# Mutations in a minibinder against a DUF1971 domain-containing protein

The target is a DUF1971 domain-containing protein from Actinomycetota, possibly a single domain of it.

Target sequence: MELPEGLTLQRTTPTFDETTVPAALRKAHLVADGVWGRLVVASGSVGFVFDDDPDAVRTVSAGESQVIPPARPHHLVVDGPVALAVEFHR

Starting binder sequence: NQKLYPKLTEKDIEFALMEARFKAEEVVKEARRRGLDVKKAERMAEEFLKELKRELREQRVDDHEEPVKRFLKEVASSQ

Predicted complex (target, then binder):
């Protein structure tokens, strides 16, 4: 899954680690209509799950990213060291 | 007495405000597109974000979800 062409980076969160990942991201969460997220992992790894496909856990590791479509529920599984941020594109 | 939610870190609050701001901006853009009162929508959005920050710090909510729903209803009723 890739970001649509023509979007512009609007904001990037601060870098979070395994102790600071917001609680909202650890539970079913969705991005506003028209806004695309991109989870970017700088070190370590994190699990990513779309809530409509709960058996498909994707490990996102350092140097990888995960696109988050608008309005699709998802959550993170944090069970080890990580440094990550979320980009918001519109 | 309202139930108090878990204490939030500064990063939790910053993230919730960041996401709520995107929704508020879409409301203002929609008001502009429809030729509605854009200045009123902007003022309501700004006051919403200030109140959300207070609610989060006072542990009255644990994220932006319900406050955003309330804000959307308020804007719709203000048309």
């Amino acid at each position: 899954m890739e970001l649509p062409e023509g979007l512009t980076l609007q904001r990037t969160t601060p870098t979070f680690d395994e102790t600071t990942v917001p609680a909202a991201l650890r539970k079913a969460h969705l991005v506003a209509d028209g806004v695309w997220g991109r989870l970017v992992v700088a070190s370590g790894s994190v699990g990513f799950v779309f809530d409509d496909d709960p058996d498909a856990v994707r490990t996102v590791s350092a140097g990888e990213s995960q696109v988050i479509p608008p309005a699709r529920p998802h959550h993170l599984v944090v069970d080890g060291p990580v440094a990550l941020a979320v980009e918001f594109h519109r | 007495n309202q139930k108090l939610y878990p204490k939030l870190t500064e990063k939790d609050i910053e993230f919730a405000l960041m996401e709520a701001r995107f929704k508020a901006e879409e409301v203002v853009k929609e008001a502009r597109r429809r030729g509605l009162d854009v200045k009123k929508a902007e003022r309501m959005a700004e006051e919403f974000l200030k109140e959300l920050k207070r609610e989060l710090r006072e542990q009255r909510v644990d994220d932006h979800e319900e406050p955003v729903k309330r804000f959307l209803k308020e804007v719709a009723s203000s048309q």

Every effect described rests on a computer model's assessment of the interface, so structures and outcomes alike are predicted, not measured.

1. In the binder's first helix, E26 forms a salt bridge with target R90. What does E26N do? Predicted affinity increases greatly, and this variant becomes the running best. N26 hydrogen-bonds to R90 and to the backbone of target D33, while binder F15 and E19 lose contact with target H29. An amide can both donate and accept hydrogen bonds, which probably suits this spot better than a longer, charged side chain.

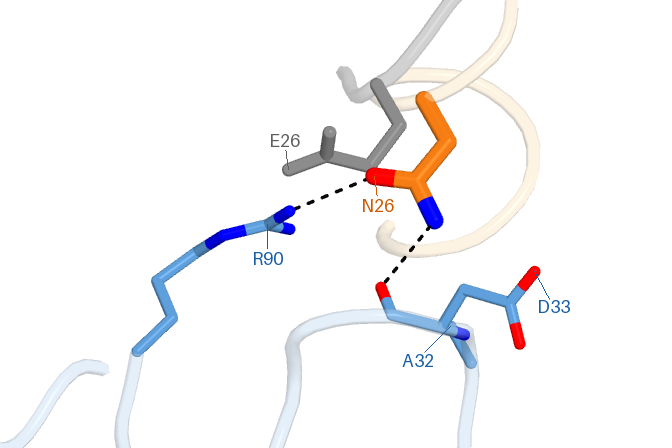
E26N, with the old side chain in gray, the new one in orange, and target A32, D33 and R90 in blue. In every panel, a dashed line is a polar contact in that particular model; the text follows the consensus of the predictions, so the two can differ.

2. Neighboring E25 also pairs with target R90. How does E25Y fare? It ranks far lower than the running best, and the model cannot place the binder reliably. Tyrosine lacks the negative charge that complements arginine, so losing the salt bridge is a likely cause.

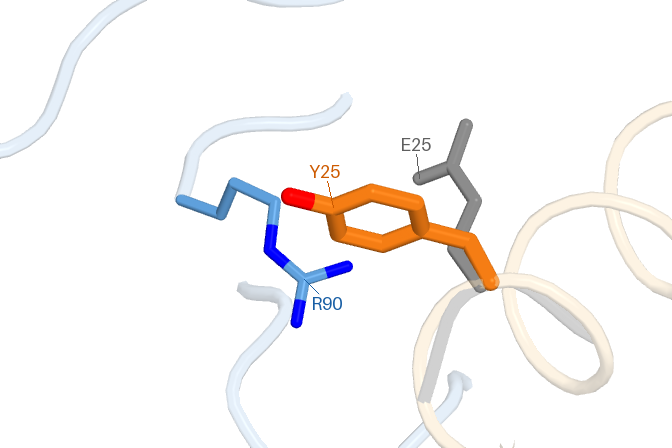
E25Y beside target R90, overlaid on the earlier design's pose.

3. Near the start of the first helix, K11 rests against target F16. What follows from K11L? The modelled interaction gets much weaker, with no dependable binding arrangement. Although leucine is hydrophobic, it may lack the reach and flexibility that lysine offers here.

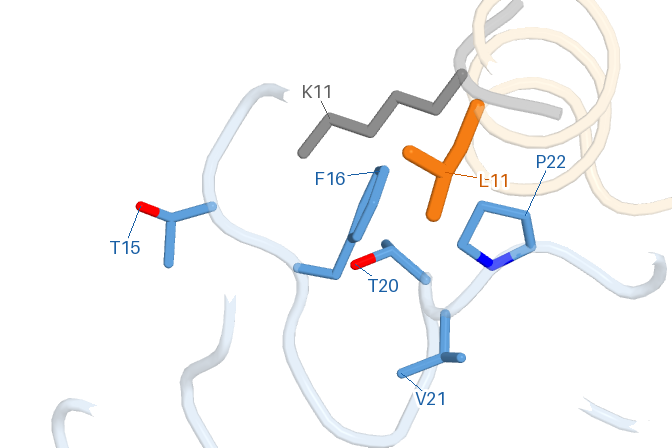
K11L on the earlier design's pose, with target T15, F16, T20, V21 and P22.

4. Binder F15, a helical turn along, nestles among target T13, P22, A24, L25 and F88. Where does F15M rank? Far lower, and the geometry of the complex becomes uncertain. Flexible methionine probably cannot fill this largely nonpolar site the way a broad, rigid ring does.

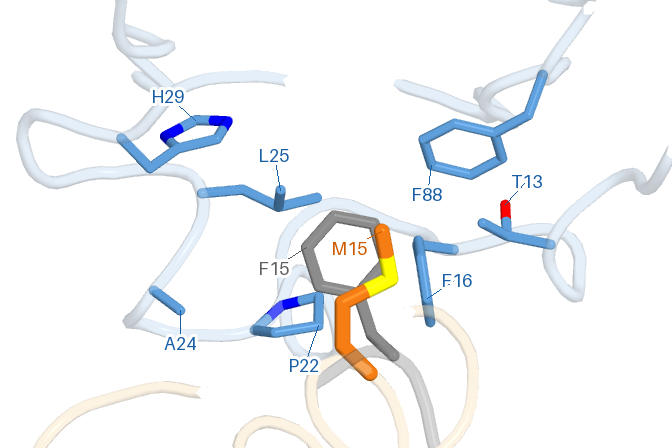
F15M among target T13, F16, P22, A24, L25, H29 and F88.

5. First-helix K23 hydrogen-bonds to the backbone of target L30 and touches A32, while E65 in the third helix lies against target H29. What happens with K23L and E65Y together? Predicted affinity decreases sharply, and no trustworthy placement emerges. Leucine's side chain cannot make the hydrogen bond, which may contribute, but this round does not separate the mutations.

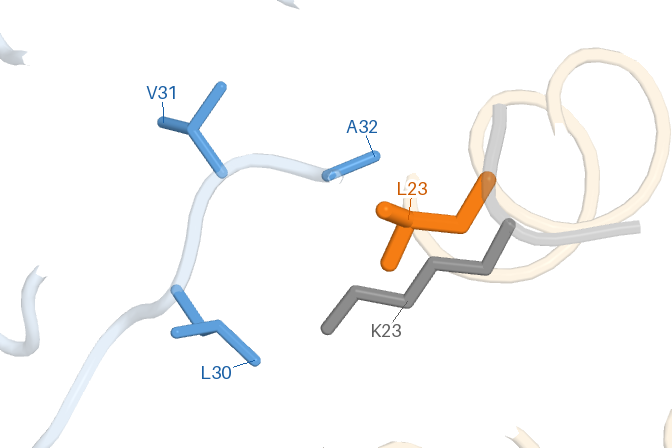
K23L near target L30, V31 and A32.

6. Binder N26 hydrogen-bonds to target D33 and R90, and D62, in a binder loop, forms a salt bridge with target K27. How does N26L with D62Q compare? The pair ranks lower. L26 leans on R90 without hydrogen bonding, and Q62 only grazes K27. Other contacts shift too, with binder E19 regaining target H29 and binder F15 leaving target F88. Lost polar interactions at either mutated site could explain the decline.

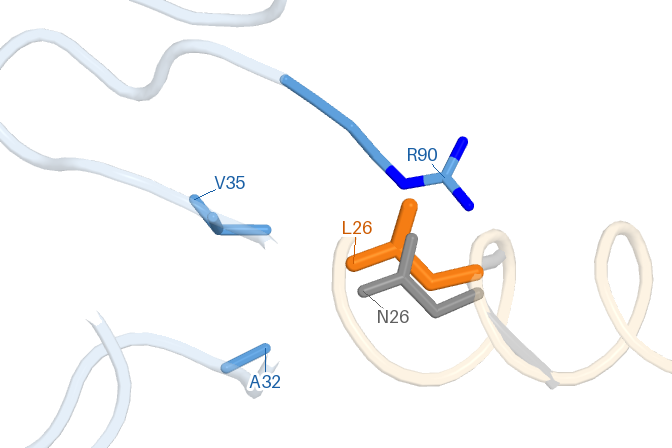
N26L with target A32, V35 and R90, the old binder overlaid on the new pose.

7. The running best still has E25 paired with target R90. What is the effect of E25R? The modelled interaction gets far weaker, leaving the binder's position unresolved. Reversing the charge probably turns attraction to R90 into repulsion.

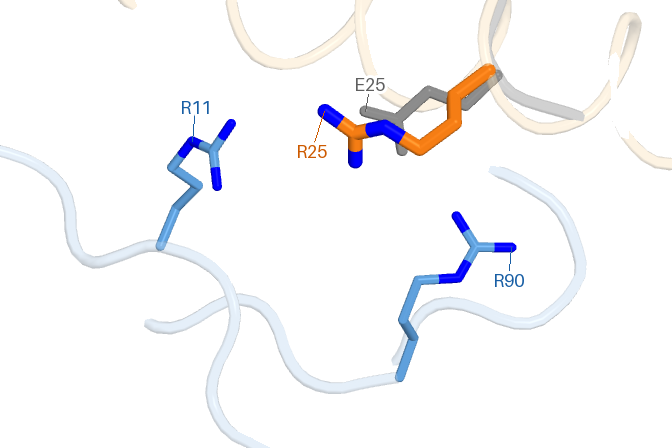
E25R near target R11 and R90, placed on the earlier design's pose.

8. Binder F15 sits in its site around target P22 and L25, and E19, one turn later, touches target F88. What comes of F15I plus E19D? The variant ranks far lower and has no reliable docking geometry. Removing the ring could be enough, judging by round 4, although the shorter acid at position 19 may also matter.

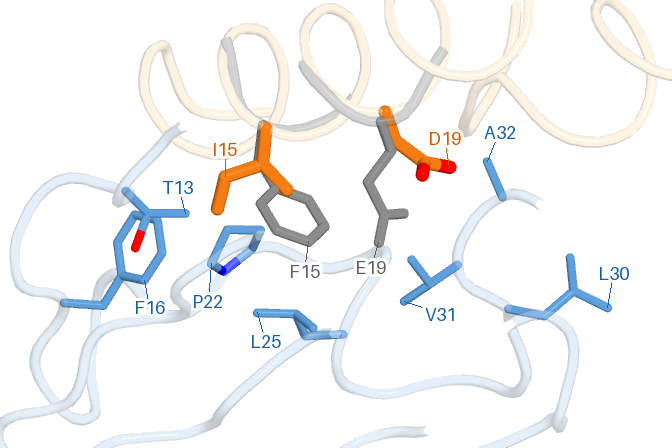
F15I and E19D on the earlier design's pose, with target residues including P22, L25 and L30.

9. Third-helix E65 lies against target H29. Does E65T change the ranking? It stays about the same, and the running best keeps E65. T65 makes no lasting contact with the target, suggesting that the glutamate's contact contributes little.

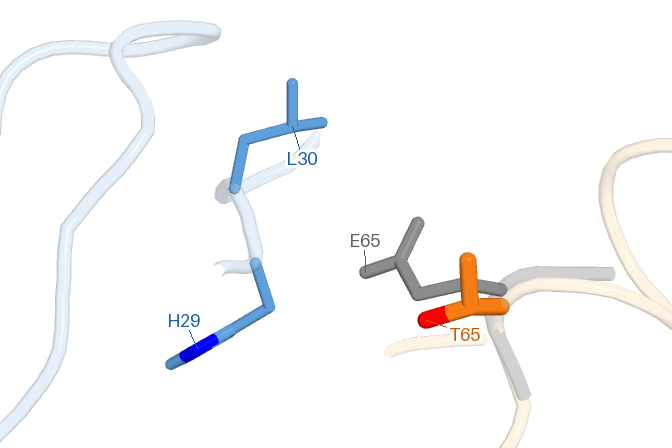
E65T with target H29 and L30.

10. Binder E19 contacts the ring of target F88. What does E19Y bring? A large decrease in predicted affinity, with no clear binding mode. Tyrosine may be too bulky here, or the site may favor an acid able to hydrogen-bond to target H29, as E19 does in the starting design.

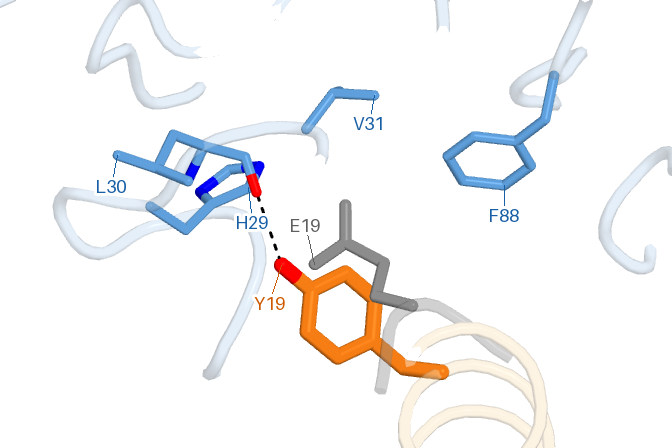
E19Y beside target H29, L30, V31 and F88.

11. In the first helix, E14 only brushes target P14. How does E14K turn out? It ranks far lower, and the model settles on no convincing complex. So light a contact does not explain the loss, though the charge reversal might disturb the electrostatics of the helix or the interface.

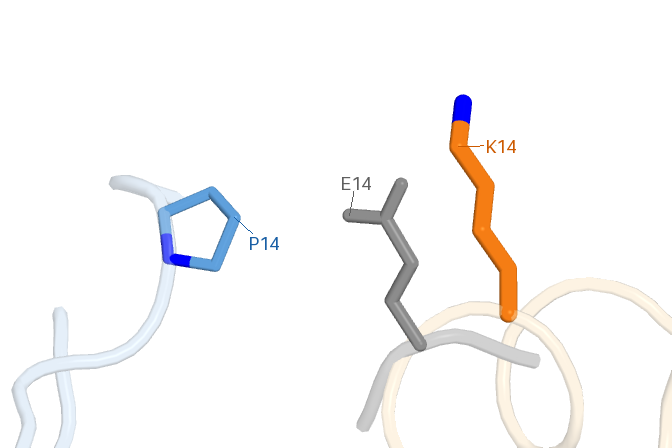
E14K next to target P14.

12. Binder E19 touches target F88, and K29, late in the first helix, sits near the similarly charged target R90. What results from E19I with K29Y? The modelled interaction gets much weaker, and the new contacts cannot be assigned reliably. Losing E19 is a plausible cause given round 10, but the separate effect of K29Y is unknown.

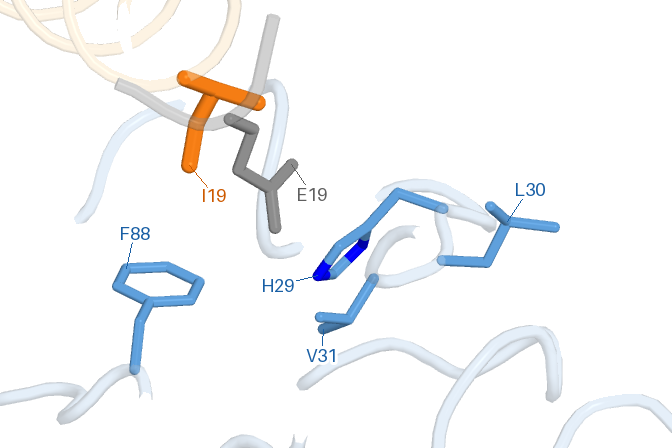
E19I with target H29, L30, V31 and F88.

13. What if E25, the binder's salt-bridge partner for target R90, takes the mutation E25W? Predicted affinity decreases steeply, without a well-defined placement. Tyrosine, arginine and tryptophan all fare poorly here, which points to a need for the negative charge.

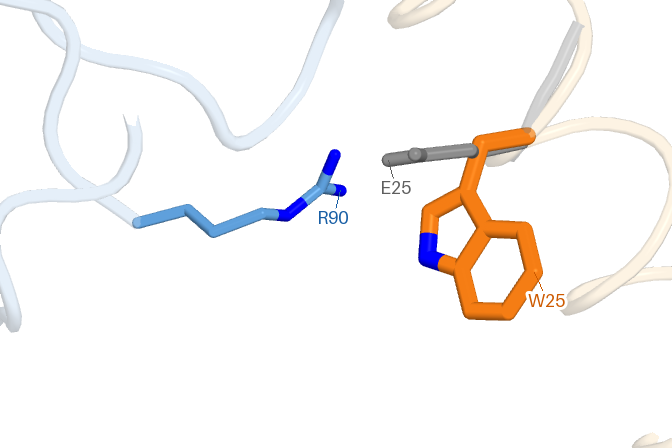
E25W and target R90, shown on the earlier design's pose.

14. Binder K23 hydrogen-bonds to the backbone of target L30 and lies against A32. Where does K23I stand? It ranks far lower than the running best. I23 loses the hydrogen bond and scarcely reaches A32, although binder F15 regains target H29. Lysine's length and terminal amine both seem useful, a reading that also fits round 5.

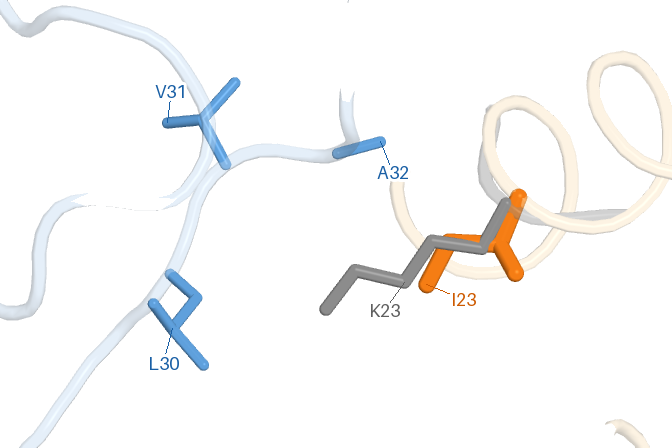
K23I alongside target L30, V31 and A32.

15. Midway along the first helix, M18 fits against target R11, T13 and F88. What does M18E do to the modelled interaction? It gets weaker. E18 keeps touching R11 and forms a salt bridge with it, and binder E19 recovers its hydrogen bond to target H29, but position 18 loses T13 and F88. Nonpolar packing appears to be worth more here than the added charge pair.

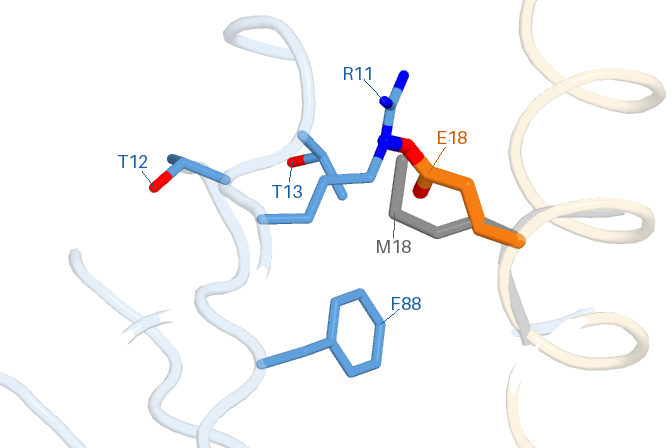
M18E with target R11, T12, T13 and F88.

16. Early in the first helix, D12 hydrogen-bonds to the backbone of target A23, while binder A16 has no consistent partner. How do D12A and A16H fare together? The variant ranks higher, and both mutations join E26N in the running best. A12 rests on target P22, and H16 lightly touches target A24. Binder K11 and E14 settle against target P14, while binder F15 gains target H29 and loses T13, A24 and F88. A small residue at position 12 may let the helix seat differently, but neither mutation can be credited alone.

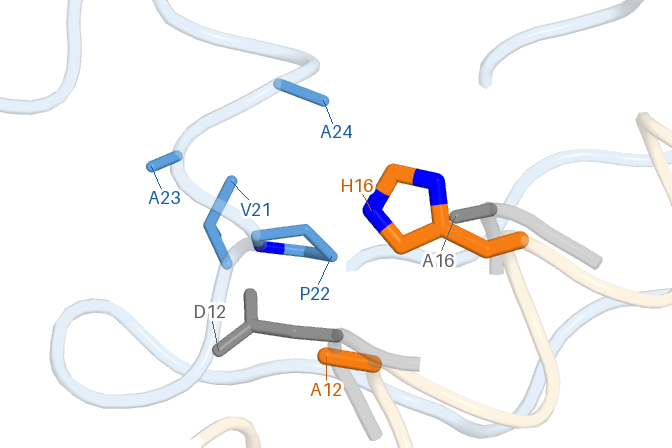
D12A and A16H near target V21, P22, A23 and A24.

17. Binder M18 now contacts target R11, T12, T13 and F88. What follows from M18I? Predicted affinity increases, and the running best takes on this mutation. I18 retains R11, T13 and F88 but not T12, so the contacts alone do not explain the gain. Isoleucine stays nonpolar, unlike the glutamate of round 15, and may fit more snugly than flexible methionine.

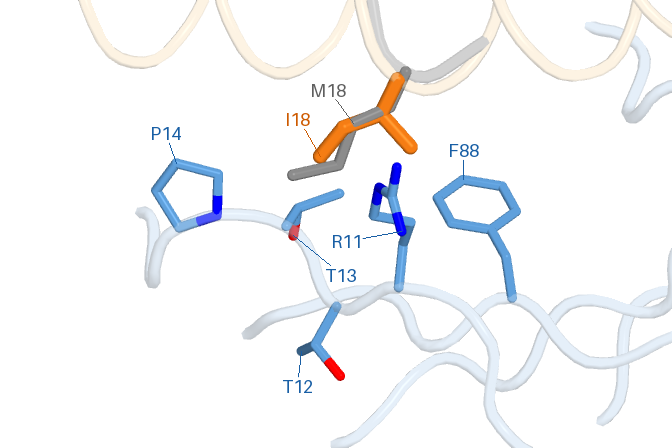
M18I among target R11, T12, T13, P14 and F88.

18. First-helix R21 lies close to target R11, another positive charge. What happens with R21Y? The design ranks far lower, with its position on the target in doubt, so R21 stays. The contacts offer no explanation, since removing a like charge would be expected to help. Tyrosine may fit poorly, or arginine may support the binder's own helix.

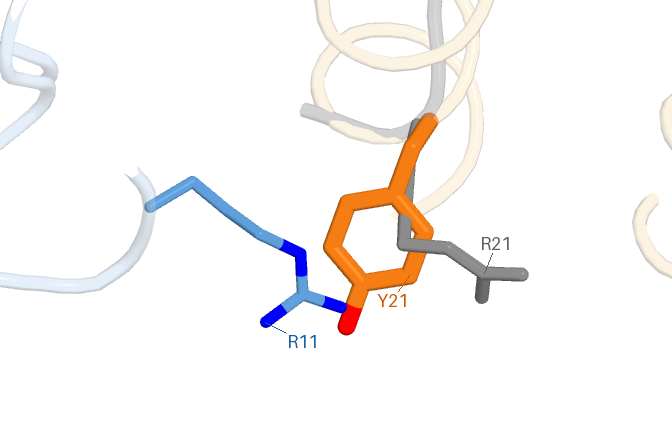
R21Y near target R11, superimposed on the earlier design's pose.

The best design overall comes from round 17 and carries D12A, A16H, M18I and E26N. It ranks far higher than the start, and its interface is predicted with confidence.

Final binder sequence: NQKLYPKLTEKAIEFHLIEARFKAENVVKEARRRGLDVKKAERMAEEFLKELKRELREQRVDDHEEPVKRFLKEVASSQ

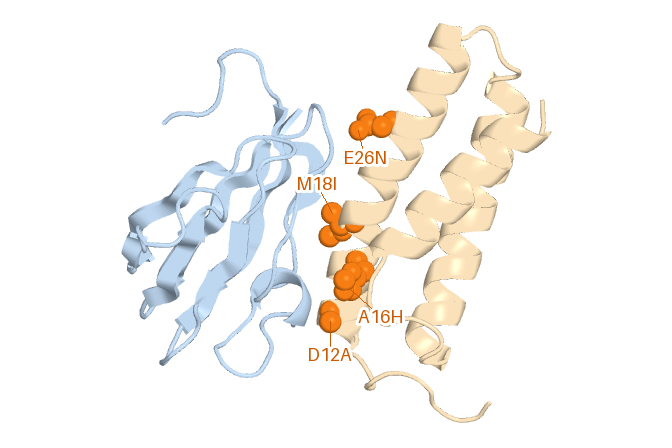
The whole final complex, with the target in pale blue, the binder in pale orange, and side chains that differ from the start as orange spheres.

The predictions favor a binder that meets this target along one helix with a nonpolar center. They prefer an aromatic ring at position 15, against target P22, L25 and H29, and isoleucine at position 18, against target R11, T13 and F88. Binder F22 covers target Q10, R11, V35, F88 and R90, though no round tests it. Alanine at position 12, beside target P22, is favored in combination with histidine at 16.

Around that center, the predictions favor specific polar side chains. Binder K11 reaches the backbone of target T15, binder K23 reaches that of target L30, and binder E19 hydrogen-bonds to target H29. Target R90 is best met by an acid at position 25 and a short amide at 26, which also engages the backbone of target D33.

The predictions disfavor replacing binder K11 or K23 with branched hydrophobic residues, removing the ring at 15, putting an acid at 18, reversing the charge at 14 or 25, and placing aromatics at 19, 21 or 25. Even binder residues whose contacts look marginal or unfavorable, such as E14 and R21, can be costly to replace.